The starting design is a 94-residue minibinder that lays two helices against a helical face of its target, a lysozyme inhibitor LprI family protein from Thiofilum.

Target sequence: MRILWGGLLWLTLSSYAGAANLNCTEIEKFSDDDSAIDLCLKQANDTLNRNYEQLQKRYKTSREKSTALLNMQIAWLALREAQCDLAGYNAQTKNSLMRTAQRCVVKMTLKRAHELREMP

Starting binder sequence: MERFADTLLFFINYYKEIKENRSDEETYVRLSKFMDILLPKVLSRLAEEYPDKDLSEIAEKLEEAQKEKDTEEKLKKLIEVAKEFLKIIKEEEQ

The two are predicted to dock like this:
């Protein structure tokens, strides 16, 4: 009698991306980890884009609502860049400037993604 | 550079929406004013990050786009610069 199945199949199904899921709401704790900051930026932007796309689909039949949604996002993006430039200028060193600005971008983008999800 | 790469993608996608929505001139101007401020910063950052890259041609394209007086043509030119910046970032990150 041969017992050949099951166990090997379980090992091939372990596709855990959980190790790449940082707690990006705590980005301030990653002061010198550029790779973690970049990953959190990608995750925040992906979430923002998904939530924005849902609003686009909801409003696609109204030219006025679609235009207002777009202008709202242009204004938010401009705020994000300006506010995070200021955060970076308040850093003490040039290396700390870039990381501080990037952490600011992650935090603002996560907050905005949440706001977009809750919009009617 | 990831921050700027993502912002450049936002610009490109917003331009597509402006055209699809047939947005008014005010929306074109709003995006152009933002890009007039941001794209020079991206150029400066590219020069710092990739000092061996010859950026002179794209710098001239950015200057010509910033001087453009026609609202729709200005945004079109600015978007082409954004696409070239994004291409450079993607090539240098390989």
């Amino acid at each position: 009698m041969r017992i050949l199945w099951g166990g090997l199949l379980w090992l091939t199904l372990s596709s855990y991306a959980g190790a790449a899921n940082l707690n990006c709401t705590e980005i301030e704790k990653f002061s010198d980890d550029d790779s973690a900051i970049d990953l959190c930026l990608k995750q925040a932007n992906d979430t923002l884009n998904r939530n924005y796309e849902q609003l686009q689909k909801r409003y696609k039949t109204s030219r006025e609502k679609s235009t207002a949604l777009l202008n709202m996002q242009i204004a938010w993006l401009a705020l994000r860049e300006a506010q995070c430039d200021l955060a970076g200028y308040n850093a003490q060193t040039k290396n700390s400037l870039m990381r501080t600005a990037q952490r600011c971008v992650v935090k603002m983008t996560l907050k905005r993604a949440h706001e977009l999800r809750e919009m009617p | 550079m990831e921050r700027f790469a993502d912002t450049l993608l936002f610009f490109i996608n917003y331009y597509k929406e402006i055209k699809e929505n047939r947005s008014d001139e005010e929306t074109y101007v709003r995006l152009s004013k933002f890009m007039d401020i941001l794209l020079p910063k991206v150029l400066s950052r590219l020069a710092e990050e990739y000092p061996d890259k010859d950026l002179s041609e794209i710098a001239e394209k950015l200057e010509e786009a910033q001087k453009e007086k026609d609202t729709e043509e200005k945004l079109k030119k600015l978007i082409e610069v954004a696409k070239e910046f994004l291409k450079i970032i993607k090539e240098e990150e390989q």

Every structure and change in binding described here comes from computation, and none has been measured.

The binder's first helix runs from the target's acidic E81 and D85, past N45 and L77, to Y52 and L70, and its end meets target R63. The second helix covers target N71, I74 and A78 and reaches back to D85. Swaps always name binder residues, and each round starts from the current lead, the best design up to that point.

What happens when I18E/F34V changes one residue in each of these helices?

Prediction: The variant is predicted to bind far worse, and the starting design stays. Binder I18 only grazed target L70, while F34 rested on L77, A78 and E81. No reliable pose emerges afterward, so the new contacts are unknown. A charge near a leucine or a smaller side chain over the hydrophobic patch could be costly, but the pair cannot be separated.

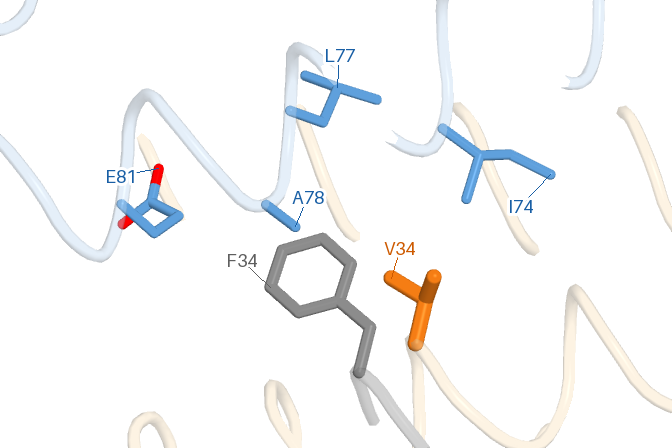
F34V beside target I74, L77, A78 and E81, with the old side chain in gray, the new one in orange and target residues in blue. Throughout, dashed lines are the polar contacts of just the one model drawn; the text counts only contacts that most of the models share.

How does K41L, in the second helix, fare?

Prediction: It is strongly disfavored by the calculation and is dropped. Binder K41 formed a salt bridge with target D85, which leucine cannot do. Losing that pairing may matter in this design, though without a trustworthy pose the cause remains uncertain.

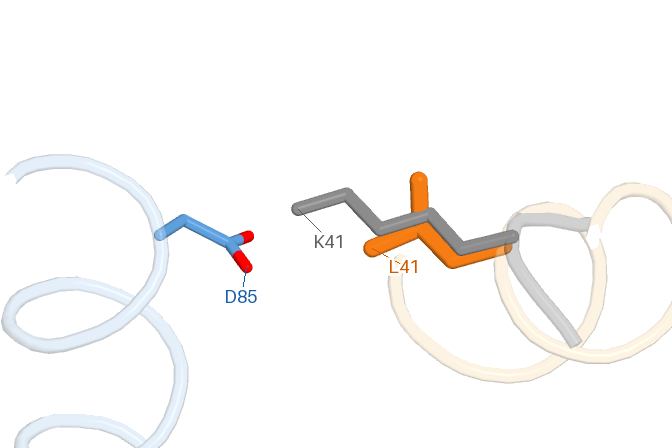
K41L near target D85, with the variant laid onto the earlier design's pose.

What does F11M do in the first helix?

Prediction: The design is predicted to bind about as well as before, so F11 stays. The ring lay against target L77, whereas the flexible methionine finds no lasting partner. That contact appears to contribute little.

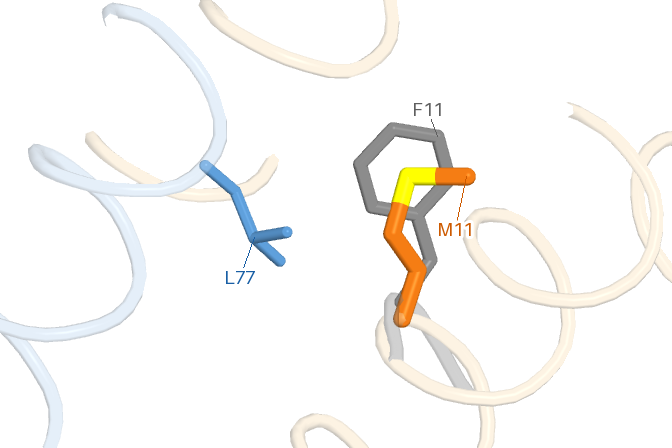
F11M next to target L77.

What comes of making E2K/D6F/F10Q/S23A together?

Prediction: This is a better predicted binder, and it becomes the current lead. Binder E2 hardly reached target D38, a like charge, while K2 forms a salt bridge with it. F6 gives up the aspartate's hydrogen bond to target N45 but spreads over L41, K42 and N45. Q10 keeps the old ring's contact with target L77 while losing its packing on N45 and L48. In the loop, A23 loses a faint touch on target T67 and L70.

Matched charges and a broader nonpolar surface at position 6 are plausible gains, although no single swap can take the credit.

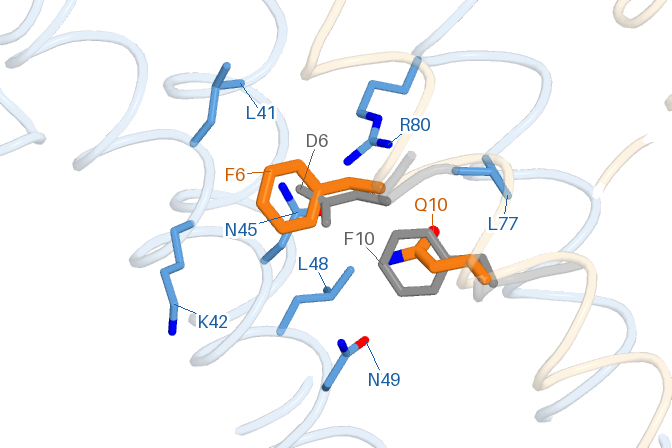
F10Q and D6F among target L41, K42, N45, L48, N49, L77 and R80.

How does the lead respond to R3T, near the start of the first helix?

Prediction: It is predicted to bind more weakly, and R3 is kept. The arginine formed salt bridges with both target E81 and D85 and lay along Q102 and V105. Threonine touches L41 and V105 but is short and uncharged. This acidic pair probably calls for a long, positive side chain.

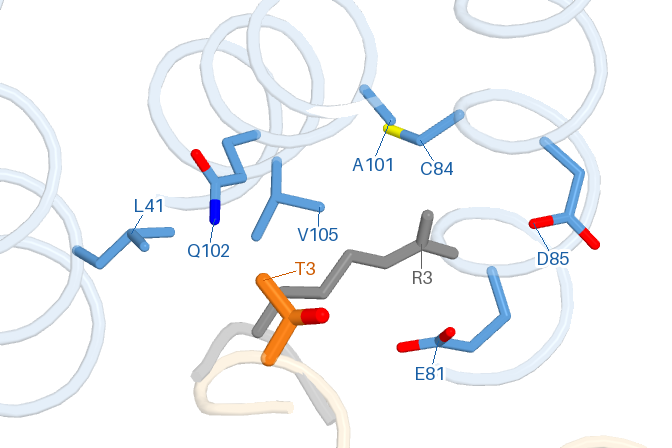
R3T with target L41, E81, D85, Q102 and V105.

And E17A, toward the other end of that helix?

Prediction: Predicted binding is essentially unchanged, and the lead stands. Binder E17 hydrogen-bonded to target Y52 and Q56, while alanine retains only the packing on L70. Binder Y14 and I18 pick up contacts with target L77 and L70, respectively, which may compensate. Exposed hydrogen bonds also often earn little, because water can satisfy the same groups.

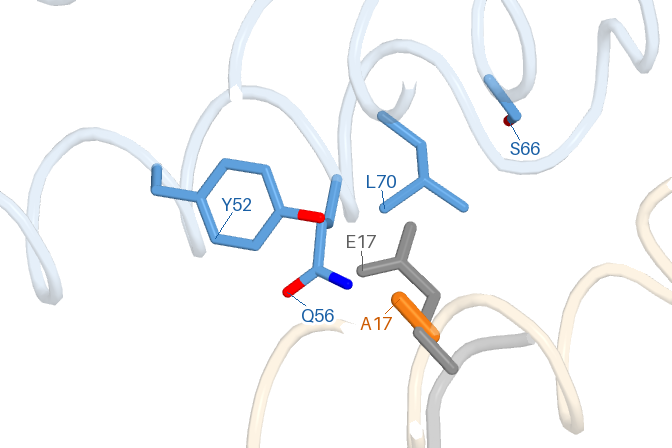
E17A near target Y52, Q56 and L70.

What is the effect of M1F at the binder's N-terminus?

Prediction: The result is a poorer predicted binder and is set aside. Both side chains merely brush target M98 and Q102. Elsewhere, binder Q10 gains a hydrogen bond to target R80, while binder R3 and L38 lose their packing on target Q102 and E81. These small shifts do not clearly explain the decline.

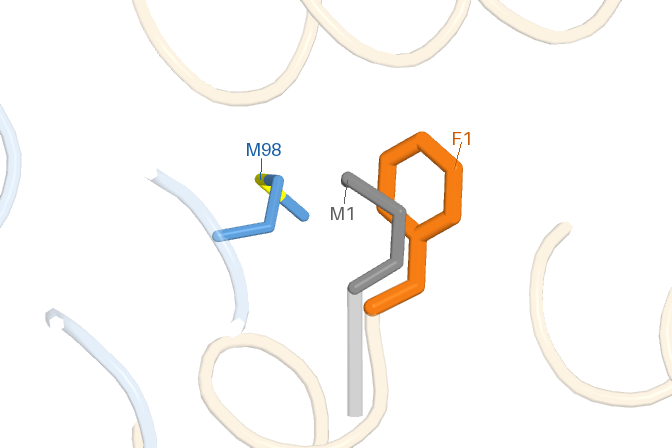
M1F beside target M98.

What follows from F6R in the first helix?

Prediction: The calculation disfavors it, so F6 remains. Arginine still lies against target K42 and N45 but loses L41, and it brings a positive charge close to that lysine. Both effects suggest that this site prefers an uncharged side chain able to cover the leucine.

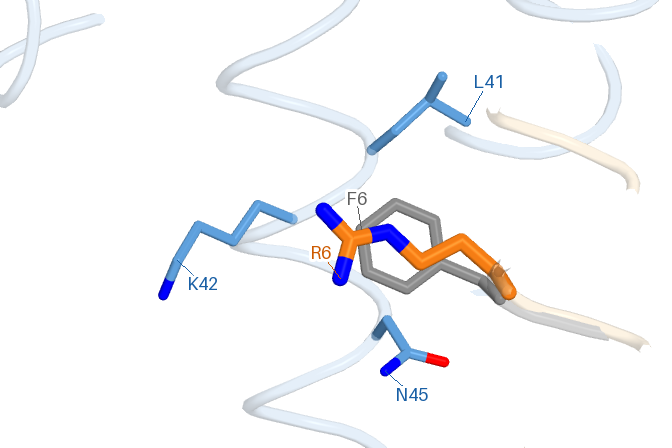
F6R against target L41, K42 and N45.

Where does Y14H, midway along the first helix, leave the design?

Prediction: It is predicted to bind much as the lead does and is not adopted. Binder Y14 sat among target Y52, L70, Q73 and I74, and the smaller histidine keeps all but I74. Tyrosine's size and hydroxyl therefore seem unnecessary.

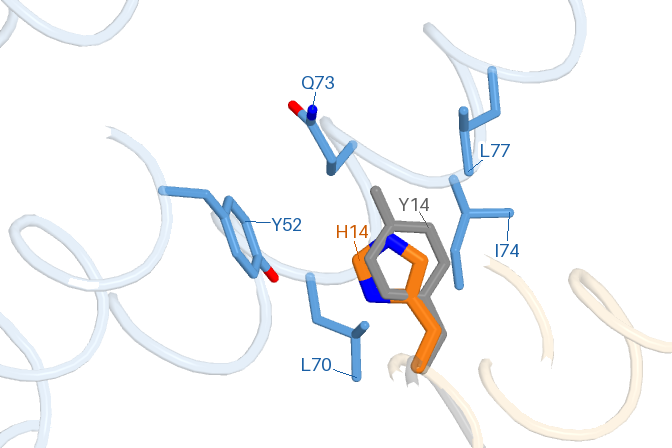
Y14H among target Y52, L70, Q73, I74 and L77.

What about Y14L at the same position?

Prediction: This variant is predicted to bind more tightly and takes over as the current lead. Leucine meets the same four target residues as tyrosine, including I74. Nearby, binder Q10 gains hydrogen bonds to target N49 and R80, and I18 settles on target L70, although binder T7 and L38 each lose a packing contact.

Because this swap comes alone, the gain belongs to it. A compact, wholly nonpolar side chain may suit this largely hydrophobic hollow better than either polar ring, and may let its neighbors fit more closely.

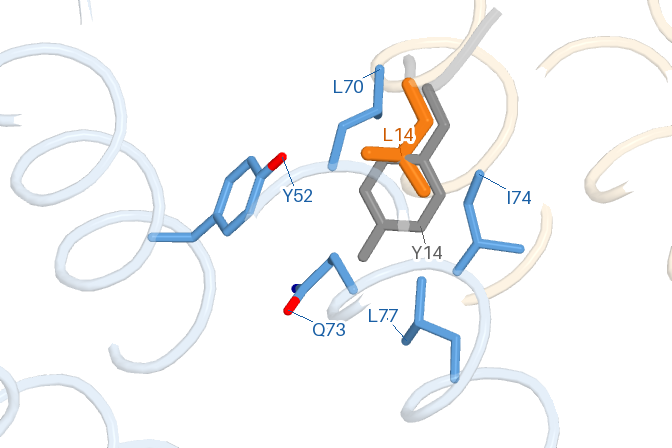
Y14L among target Y52, L70, Q73, I74 and L77.

What does R30L/R45L do in the second helix?

Prediction: The pair is favored by the calculation and is carried forward. L30 loses the arginine's hydrogen bond to target N71 but still packs against N71 and I74. Binder R45 had been only skimming target Y89, L97 and M98, and L45 has no stable partner. Binder D24 gains a salt bridge to target R63, and F34 shifts from target E81 toward I74.

More nonpolar cover for I74 is a reasonable explanation, but either swap could be responsible.

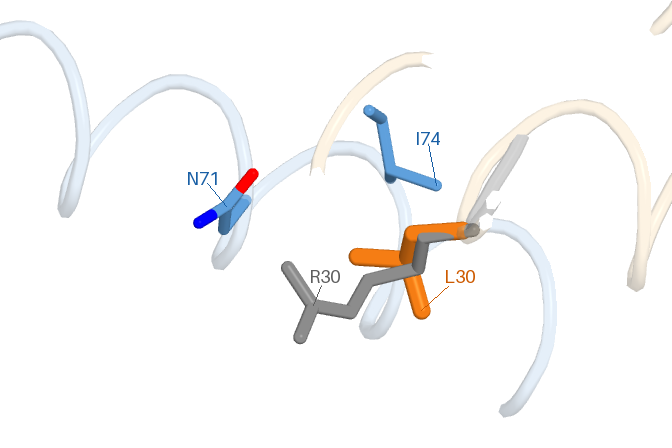
R30L beside target N71 and I74.

How does the first helix respond to R3K/F4K/L14R/I18K?

Prediction: The design is predicted to bind far more weakly and is discarded. K3 keeps the salt bridges to target E81 and D85 but loses the hydrogen bond to E81's backbone. K4 pairs with both acids, where F4 made only glancing contact. R14 takes leucine's place among the same target residues, now carrying a charge, and K18 scarcely reaches target L70. Binder N21, R22 and D24 all lose their bonds to target R63.

Positive charges beside the hydrophobic patch and near R63 may outweigh the added salt bridges, though the blame cannot be divided.

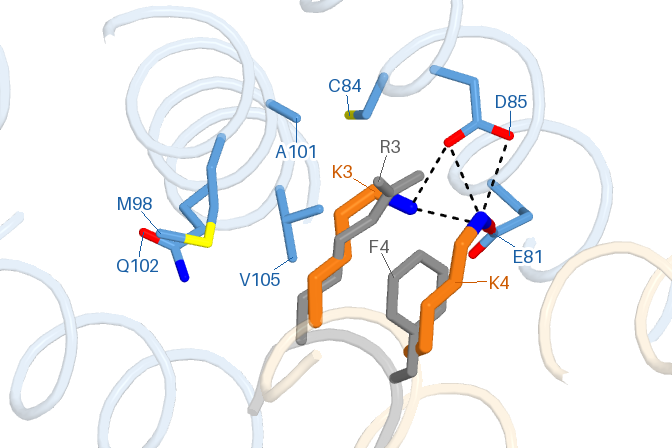
R3K and F4K near target E81, D85, M98, A101, Q102 and V105.

What happens with I18P/F34Y?

Prediction: It is predicted to bind worse, leaving the lead in place. P18 loses isoleucine's contact with target L70, and Y34 keeps A78 but loses I74. Binder R22 and D24 also let go of target R63. Proline lacks the backbone hydrogen a helix uses, so it might disturb the helix end and following loop, but the tyrosine could contribute too.

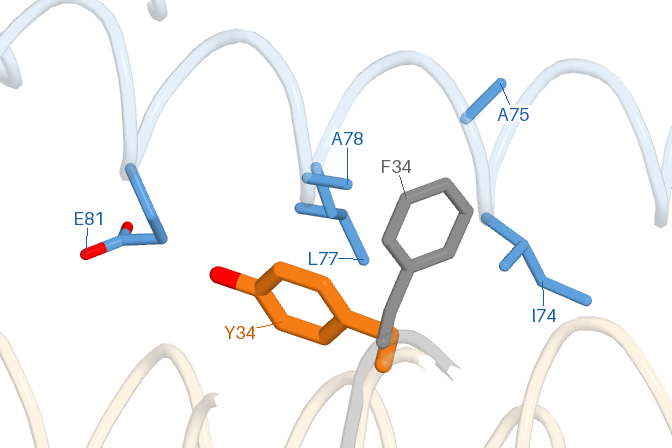
F34Y with target I74, A75, L77, A78 and E81.

How do the chemically modest swaps Q10N/E17Q/N21Q/L30F add up?

Prediction: Together they give a poorer predicted binder, and none is kept. N10 preserves glutamine's hydrogen bonds to target N45 and N49 but loses the one to R80, perhaps because it is one carbon shorter. Q17 and Q21 reproduce their predecessors' contacts. F30 adds target A75, while binder F34 slides off I74 toward L77 and E81, and binder F11 leaves L77. The lost bond and the rearranged packing are both possible causes.

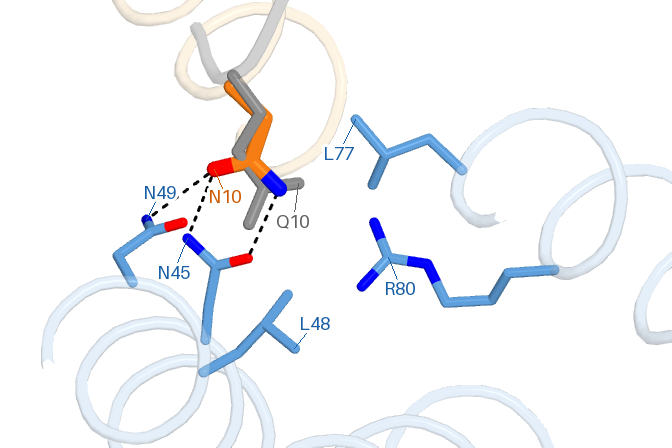
Q10N among target N45, L48, N49, L77 and R80.

What does the charge reversal E93K do in the fourth helix?

Prediction: The calculation sees no real difference, and E93 stays. Neither side chain has a consistent contact with the target, so the charge here appears to matter little.

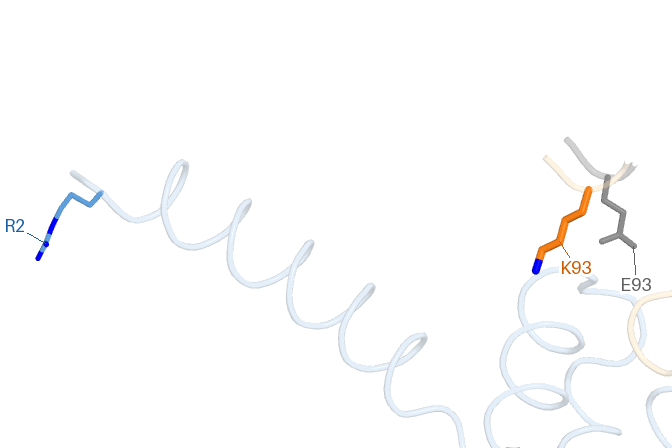
E93K shown with target R2.

What results from F34A/K41I in the second helix?

Prediction: The variant is predicted to bind about equally well, and the lead is unchanged. A34 hardly reaches target I74 and A78, where the ring had packed, and I41 gives up the salt bridge to D85. Binder R3 loses its own bridge to D85 and its bond to E81's backbone, while binder E17 and L38 regain contacts with target Q56 and E81.

The contacts do not explain this tolerance, given how badly K41L fared in the starting design. The improved interface may depend less on these positions, so neither F34 nor K41 can be called essential.

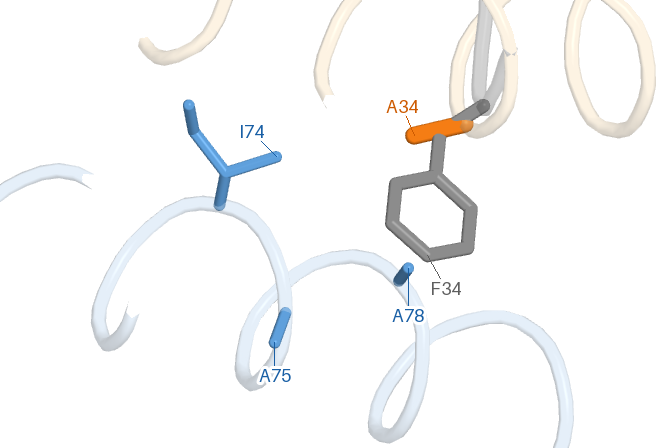
F34A beside target I74, A75 and A78.

And Q94A, at the binder's C-terminus?

Prediction: Predicted binding stays about level, and the swap is not taken up. Neither glutamine nor alanine holds on to the target, so there is little at the interface to change.

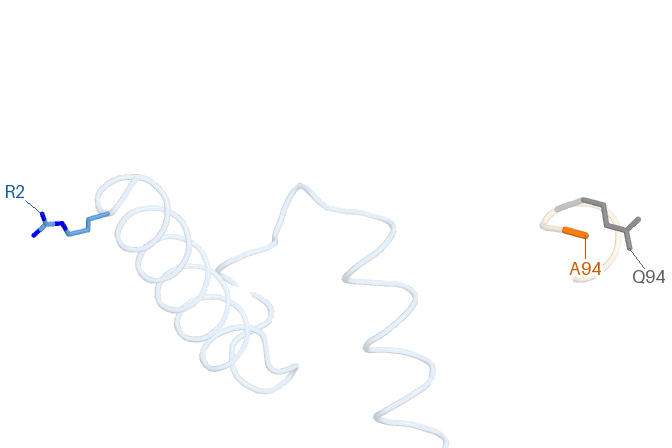
Q94A shown with target R2.

What does F6Y/L30I bring?

Prediction: It is neither favored nor disfavored by the calculation, and the lead is retained. Y6 covers target L41, K42 and N45 just as phenylalanine did. I30 loses target N71 but keeps I74. The pair preserves a ring at one site and a nonpolar side chain at the other, which may be what counts.

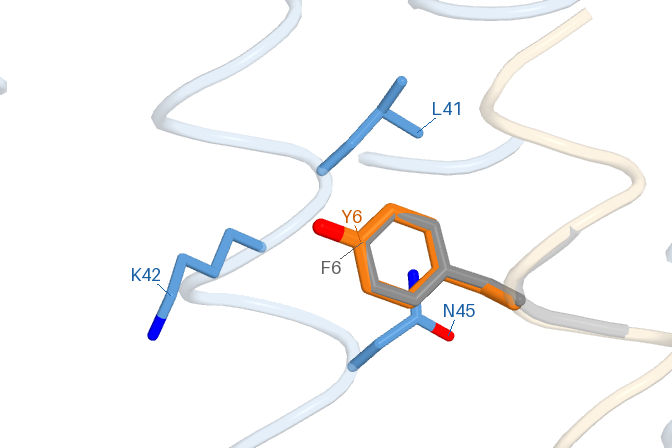
F6Y against target L41, K42 and N45.

The best design overall thus carries E2K/D6F/F10Q/Y14L/S23A/R30L/R45L. It is predicted to bind far better than the starting design, and its modelled interface is confident.

Final binder sequence: MKRFAFTLLQFINLYKEIKENRADEETYVLLSKFMDILLPKVLSLLAEEYPDKDLSEIAEKLEEAQKEKDTEEKLKKLIEVAKEFLKIIKEEEQ

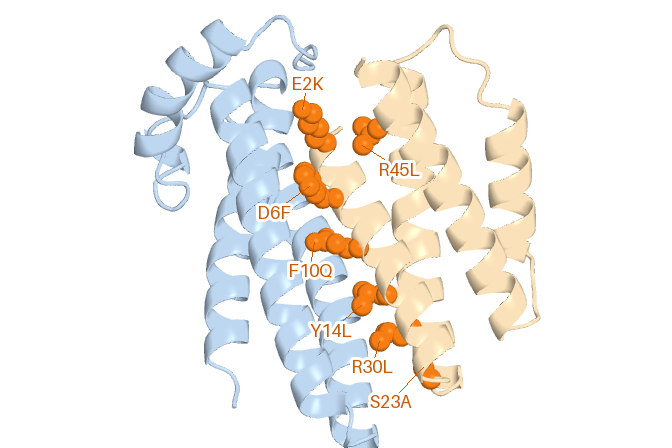
The final complex, with the target in pale blue, the binder in pale orange and the side chains that differ from the start as orange spheres.

What, then, does this target want from a binder? The predictions favor nonpolar cover for its L70 and I74, most clearly from leucine at binder position 14, supported by I18, L30, L31 and F34. They also favor a long, positive side chain at position 3, facing target E81 and D85, and an uncharged aromatic ring at position 6, over target L41.

Around these sit polar contacts whose individual worth is less certain. Binder K2 pairs with target D38, Q10 reaches target N45, N49 and R80, and N21, R22 and D24 hold target R63. Binder K41 adds a bridge to target D85, and its replacement was tolerated only in an improved design, alongside F34A. Positions 11, 17, 93 and 94 accept the single swaps tried.

The predictions argue against threonine at position 3, arginine at 6 and phenylalanine at 1. More tentatively, since these came in combinations, they discourage a charge at 14 or 18 and proline at 18, where the binder meets the target's hydrophobic patch.